The binder covered a largely acidic surface of the cell division protein SepF from Eubacteriales, where helices and loops also exposed leucines, prolines, a tryptophan and a lysine. All structures and binding effects described here were computed predictions, not measurements.

The target sequence was: MEDNLDWEEPLTLEDVADLPRYQAESFSDAPELIQWVRKEEPFVLSVEDMPSEISRRIVDFLCGAVFLAGGRIRRLTMDHFLITPPED

The starting antibody Fv was: VH: EVQLVQSGAEVKKPGESLKISCKGSGYTFTKYYIGWVRQMPGKGLEWMGIIHPSIGFIRYSPSFQGQVTISADKSITTAYLQWSSLKASDTAMYYCARFQTTPSGYGYDLWGQGTLVTVSS VL: DIVMTQTPLSSPVTLGQPASISCRSSQSLQFGDTYNFLSWLQQRPGQPPRLLIYEASNRFSGVPDRFSGSGAGTDFTLKISRVEAEDVGVYYCMQTDDRPYTFGGGTKVEIK

In silico complex, binder last:
Amino acid sequence: MEDNLDWEEPLTLEDVADLPRYQAESFSDAPELIQWVRKEEPFVLSVEDMPSEISRRIVDFLCGAVFLAGGRIRRLTMDHFLITPPED
Amino acid sequence: EVQLVQSGAEVKKPGESLKISCKGSGYTFTKYYIGWVRQMPGKGLEWMGIIHPSIGFIRYSPSFQGQVTISADKSITTAYLQWSSLKASDTAMYYCARFQTTPSGYGYDLWGQGTLVTVSS
Amino acid sequence: DIVMTQTPLSSPVTLGQPASISCRSSQSLQFGDTYNFLSWLQQRPGQPPRLLIYEASNRFSGVPDRFSGSGAGTDFTLKISRVEAEDVGVYYCMQTDDRPYTFGGGTKVEIK
């Protein structure tokens, strides 16, 4: 989906401010992130303040988990990602 | 003042359509889920479904899937509950409520006043 | 669906005496280390529901301290330490752990 489609406004971090936000701190957060994916509720991953090597590993891991679950992951900012479950 | 204001009571006949509204004010409407809850006369509460206006996330209780449509119009900060063909068994009070998540906890912390829908021949 | 079983169905209480309402879920409402997705609502006669307790034990803003929630997992309790006339109404537990979200059957608190 293109970012500038007329019938769908781009999402900002403020638009999703009330969604659950998980601040990752290390790769040891991976098991809990899986629980969030399996819950099938929208949430935001933050990798703010993480070394880029570690954050890349976490994001790659989560992309794999979300792909397996049939969901979607999209970047909102440099450090924030929205995860949504598969369609009902 | 932070509030949800629902449209007025409705008296309808079976087979008619209906769209009732829930307008949020005093807070940033599009950032929060809005849920719909049914209360049949003299009965308890039943969760019907939920919408997040900004992300367009909508989920229905299986009991209501295909029976109603939940929608929202962000430009006028209003959520809707809609029937294409009412049945007498749809006679009930309908509430909208704001669902708040972290950091303030998971709960329906703001409720509309209710819309009484009466469907009778 | 998660079944919420609430007891008693009716709780007639003398003014100033305690009331205790039980809610049991068919599966654990605990998610991770942090959340118990259980709320308590009060519905006074002729009024919409209002939130009393969220996450099992946290009083919502403006709720008197005579209301307290406790429990975890599958067993939860709402207590009113000294019932007042304004506490008359129906109390519901509600889980928001897994969709569809479900309510207990309600407990009517009334003054005898």

Residues were numbered sequentially along each chain; those marked VH or VL belong to the binder, the rest to SepF. Each variant was built on the current lead, initially the starting design.

The first variant changed VH Ser54 to Val, VH Phe57 to Leu and VL Phe37 to Tyr. The serine had rested against Asp15, the VH ring against Pro42 and Pro85, and the VL ring against Lys39. The predicted hold was far looser. No reliable pose emerged, leaving the cause unresolved.

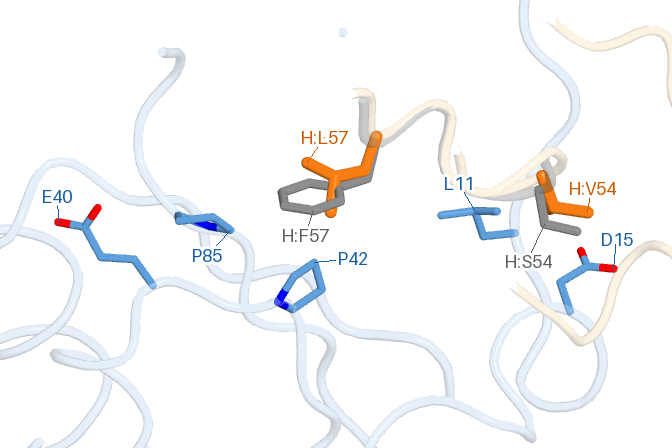
VH Phe57 to Leu and VH Ser54 to Val (old gray, new orange) are overlaid on the earlier pose beside SepF Asp15, Pro42 and Pro85 (blue). Here and below, any dashes link polar atoms that lie close in one sampled model; the text counts only contacts that most of the models share.

VH Tyr106 to Ser removed a ring grazing Pro20, Trp36 and Glu41, while VL Arg99 to Ile replaced a residue bonded to the Glu40 backbone and salt-bridged to Glu41. The modelled grip weakened greatly, plausibly because isoleucine cannot pair with a carboxylate.

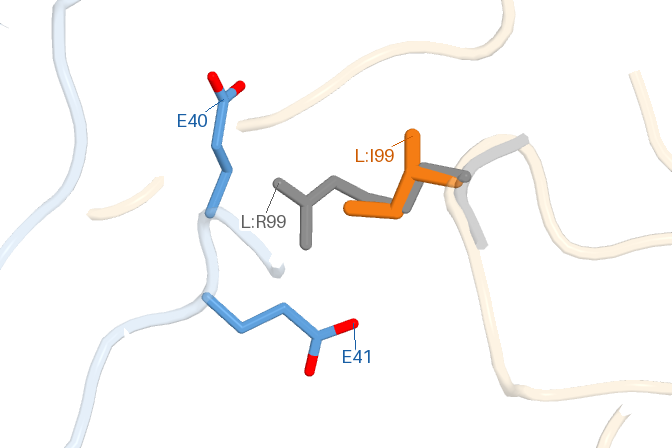
VL Arg99 to Ile is overlaid near Glu40 and Glu41.

VH Ser54 to Asp, beside Asp15, accompanied VH Thr101 to Val, where threonine had hydrogen-bonded to Asp18 and touched Pro20. The pair was predicted to hurt badly. Charge repulsion and the missing threonine hydroxyl were both possible causes.

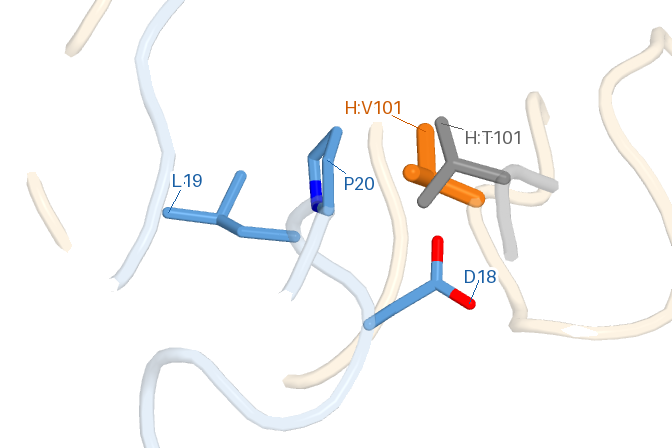
VH Thr101 to Val is overlaid near Asp18 and Pro20.

VH Ile55 to His and VL Phe31 to Leu replaced an isoleucine against Leu11 and Pro42 and a ring spanning Gln35, Trp36 and Lys39. Computed affinity was much lower, perhaps because both swaps disturbed hydrophobic packing.

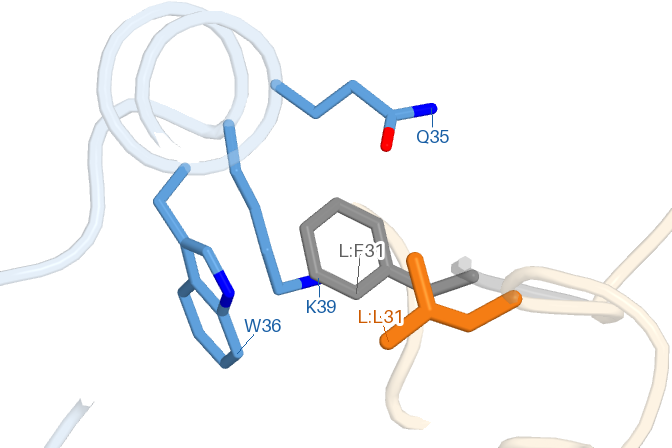
VL Phe31 to Leu is overlaid near Gln35, Trp36 and Lys39.

VH Phe57 to Leu and VL Phe31 to Ile exchanged the rings at Pro42 and Trp36, respectively, for aliphatic groups. The result was a far weaker predicted binder, suggesting that hydrophobicity alone could not replace at least one flat ring.

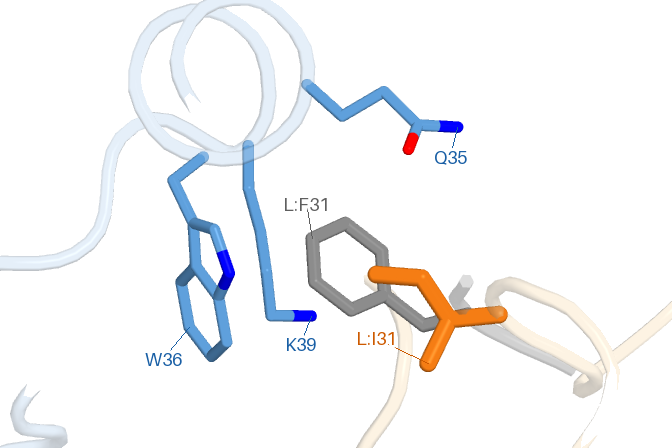
VL Phe31 to Ile is overlaid near Gln35, Trp36 and Lys39.

VH Lys31 to His, VH Phe57 to Ile and VL Arg99 to His altered the partners of Glu14, Pro42 and Glu41, respectively. Modelled association was strongly disfavored. Histidine, mostly neutral, probably substituted poorly in the salt bridges, although the lost ring may also have mattered.

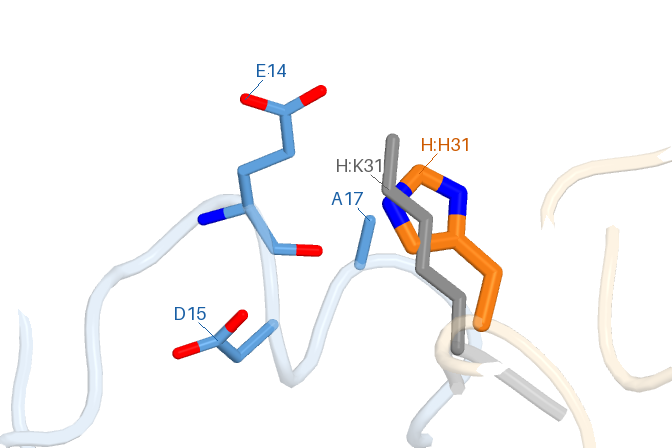
VH Lys31 to His is overlaid near Glu14, Asp15 and Ala17.

VH Phe57 to Tyr added a hydroxyl to the ring on Pro42 and Pro85, and VL Tyr35 to Leu removed a ring from Trp36. The computed hold was much looser. Without a dependable pose, the two effects could not be separated.

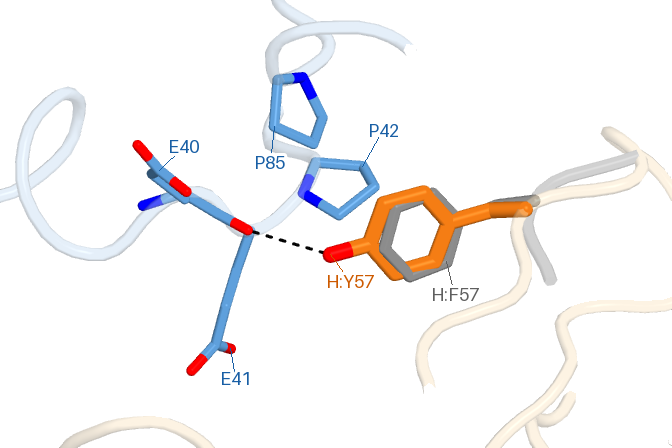
VH Phe57 to Tyr is shown with Pro42 and Pro85.

VH Lys31 to Arg and VH Ser54 to Ala changed the residues salt-bridged to Glu14 and resting on Asp15. This variant was predicted to grip more tightly and became the current lead. Arginine kept the bridge and added a hydrogen bond to the Glu14 backbone and contact with Ala17, while alanine stayed against Asp15. Arginine's reach may have helped, but neither swap was tested alone.

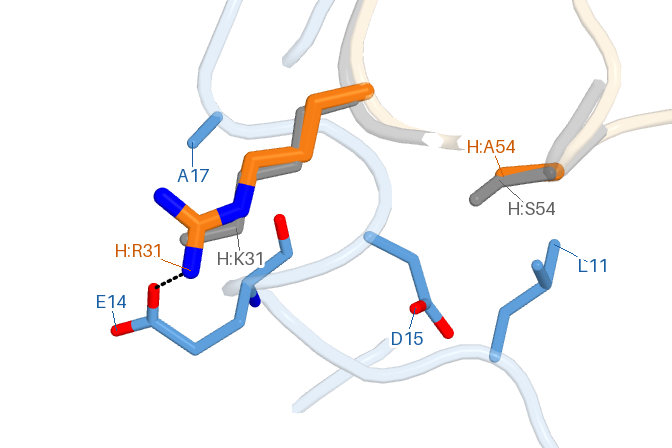
VH Lys31 to Arg and VH Ser54 to Ala are shown with Glu14, Asp15 and Ala17.

VH Ala54 to Asp, facing Asp15, came with VH Arg59 to Tyr, where arginine had bonded to the Pro86 backbone and paired with Asp88. The change appeared very harmful in the prediction. Both swaps made the binder more negative, which probably suited these acidic neighbours poorly.

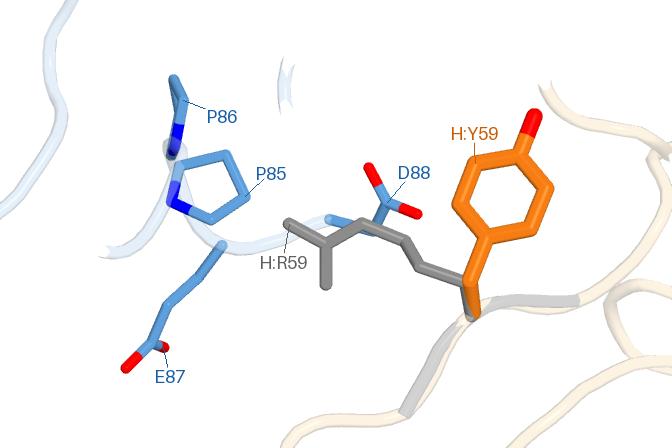
VH Arg59 to Tyr is overlaid near Pro86 and Asp88.

VH Tyr33 to His and VL Phe31 to Tyr altered one ring on Leu19 and another on Trp36 and Lys39. Predicted affinity fell sharply. More polar rings may have fitted these packing sites less well, though no trustworthy pose showed how.

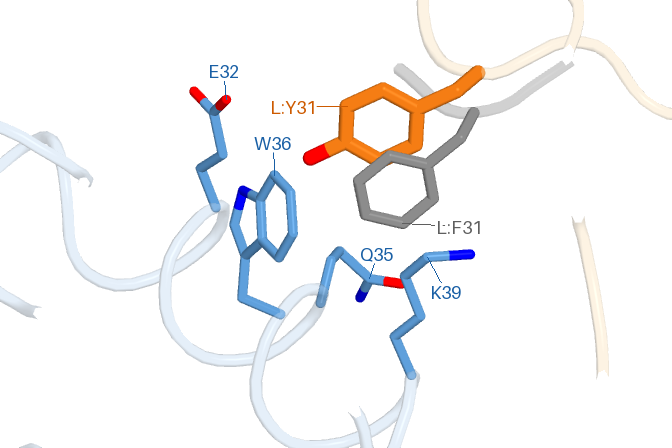
VL Phe31 to Tyr is overlaid near Trp36 and Lys39.

VH Arg59 to Asp reversed the charge facing Asp88, and VH Thr101 to Ser trimmed the residue on Asp18 and Pro20. The variant was expected to be a much weaker binder. Repulsion was a likely contributor, as perhaps was the loss of threonine's methyl group.

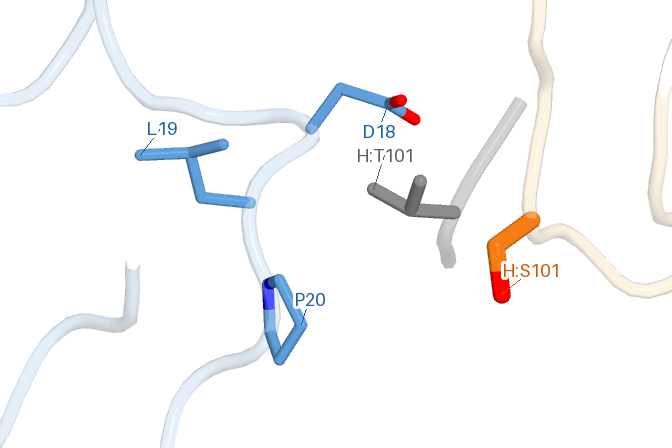
VH Thr101 to Ser is overlaid near Asp18 and Pro20.

VH Thr101 to Asn and VL Arg99 to Asp replaced a hydrogen-bond partner of Asp18 and the salt-bridge partner of Glu41. Computed association was heavily disfavored. Aspartate probably repelled Glu40 and Glu41, and asparagine may not have reproduced threonine's geometry.

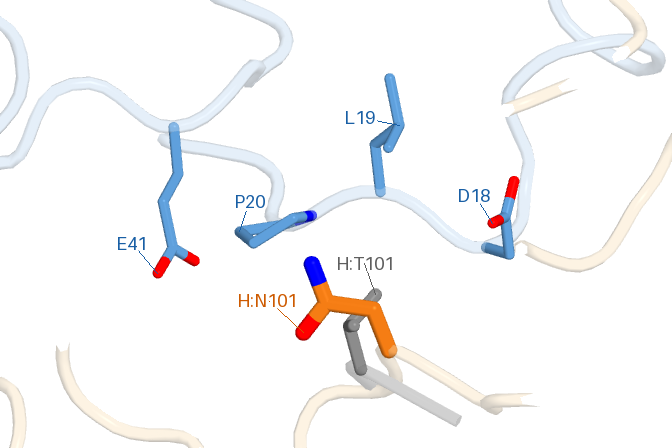
VH Thr101 to Asn is shown with Asp18, Leu19 and Pro20.

VH Tyr33 to Leu and VH Gln100 to Met changed the ring on Leu19 and a residue just brushing Asp18. The modelled hold was far looser. The ring had made the more substantial contact, so its loss seemed the likelier cause.

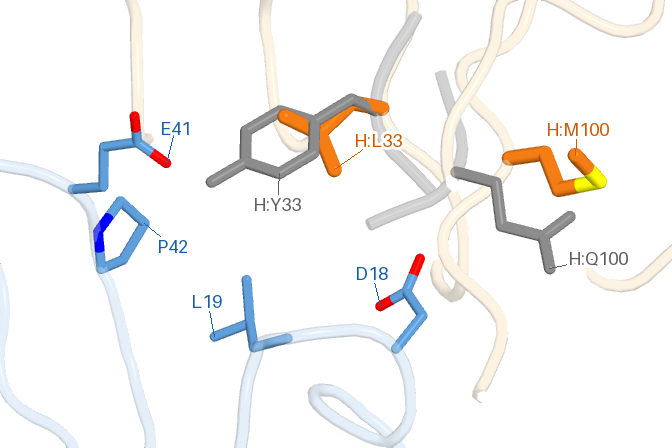
VH Tyr33 to Leu and VH Gln100 to Met are shown with Asp18 and Leu19.

VH Phe57 to Val shortened the side chain on Pro42 and Pro85, while VL Arg99 to Tyr removed the charge facing Glu41. The binder was predicted to grip much more loosely. Every earlier variant at either position had fared similarly, consistent with a preference for the original ring and charge.

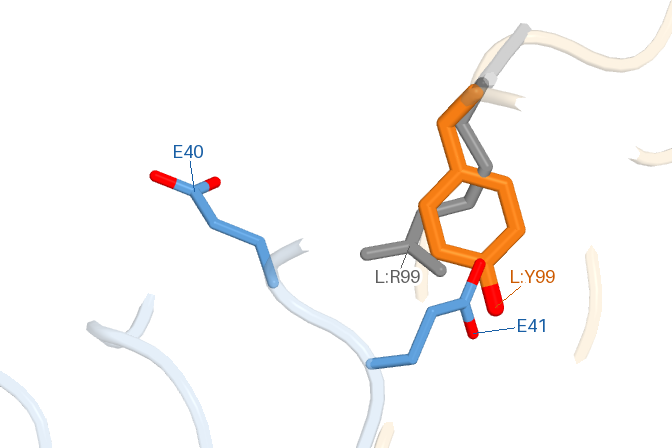
VL Arg99 to Tyr is overlaid near Glu40 and Glu41.

VH Thr28 to Ser, VH Gln100 to Arg and VL Asp97 to Tyr came together. The threonine had lacked stable contacts, the glutamine had grazed Asp18, and the aspartate had held Lys39 through a salt bridge and its own backbone. The combination was predicted to help and was carried forward. Serine remained unengaged, arginine only brushed Asp18, and tyrosine kept just the backbone hydrogen bond. These contacts did not explain the gain, although a more positive binder may have suited the acidic surface.

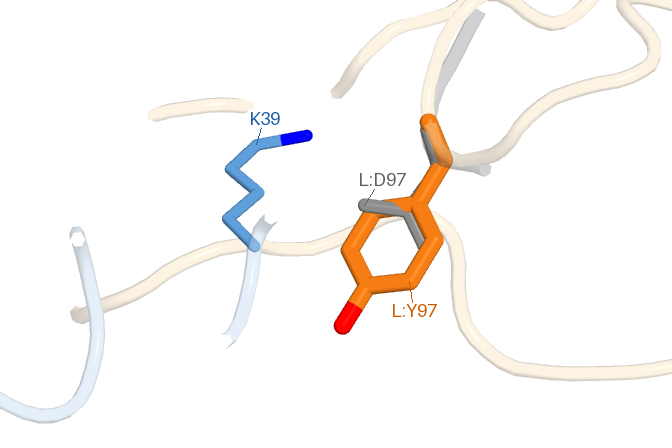
VL Asp97 to Tyr is shown with Lys39.

VH Thr102 to Ser and VL Gly32 to Phe replaced a residue whose backbone bonded to Asp18 and one with no lasting contact. Computed affinity rose, and this variant became the current lead. Serine bonded backbone to backbone with Asp18 and met Pro20, while the new ring lay against Glu32 and Gln35. Either the wider coverage of that helix or a closer loop fit could have been responsible.

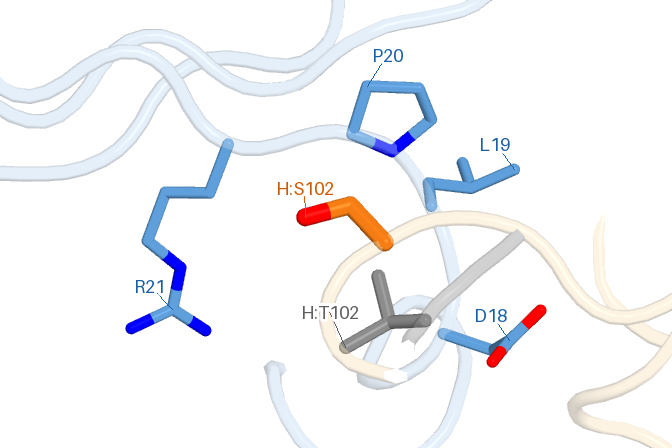
VH Thr102 to Ser is shown with Asp18 and Pro20.

VH Tyr106 to Asn, VL Phe31 to Tyr and VL Phe37 to Tyr altered rings that had, respectively, grazed Pro20 and Trp36, spanned Gln35, Trp36 and Lys39, and rested on Lys39. The variant was a weaker predicted binder and was set aside. VH Asn106 and VL Tyr37 made no stable contact, and VL Tyr31 only skimmed Trp36 and Lys39. VL Phe32 also lost Gln35 and VL Tyr97 lost Lys39, whereas VH Ser28 and VH Thr30 gained hydrogen bonds to Glu14 and Asp15. These new bonds apparently did not repay the loosened VL contacts.

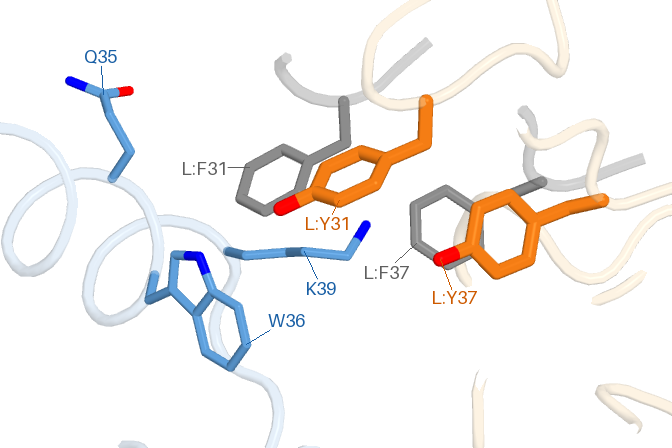
VL Phe31 to Tyr and VL Phe37 to Tyr are shown with Gln35, Trp36 and Lys39.

The best design, predicted to bind far better than the start, carried Ser28, Arg31, Ala54, Arg100 and Ser102 in VH, and Phe32 and Tyr97 in VL.

Its sequence was: VH: EVQLVQSGAEVKKPGESLKISCKGSGYSFTRYYIGWVRQMPGKGLEWMGIIHPAIGFIRYSPSFQGQVTISADKSITTAYLQWSSLKASDTAMYYCARFRTSPSGYGYDLWGQGTLVTVSS VL: DIVMTQTPLSSPVTLGQPASISCRSSQSLQFFDTYNFLSWLQQRPGQPPRLLIYEASNRFSGVPDRFSGSGAGTDFTLKISRVEAEDVGVYYCMQTYDRPYTFGGGTKVEIK

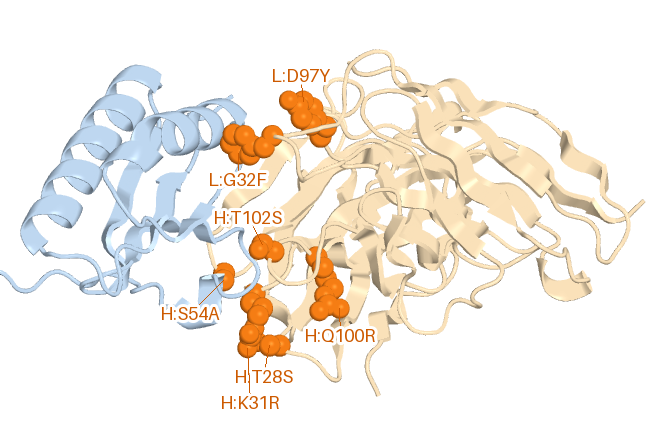
The final complex shows SepF in pale blue, the binder in pale orange and the changed side chains as orange spheres.

Because swaps always came in groups, preferences at single positions remained inferences. Along Glu14 to Pro20, the predictions favored a long cation at VH 31, a small neutral residue at VH 54, aromatic rings at VH 32, 33 and 52, and VH Thr101 and VH Ser102 hydrogen-bonded to Asp18. Around Pro42 they favored hydrophobic VH Ile55 and VH Phe57, and along Glu32 to Lys39 an aromatic cluster of VL Phe31, Phe32, Tyr35 and Phe37. VH Arg59 and VL Arg99 were best retained, bonding to the target backbone even though their salt bridges did not persist in the final model; the salt bridge from VL 97 was dispensable. The predictions disfavored variants that placed acids beside SepF's carboxylates, replaced VH Thr101, or made the packing rings aliphatic or more polar.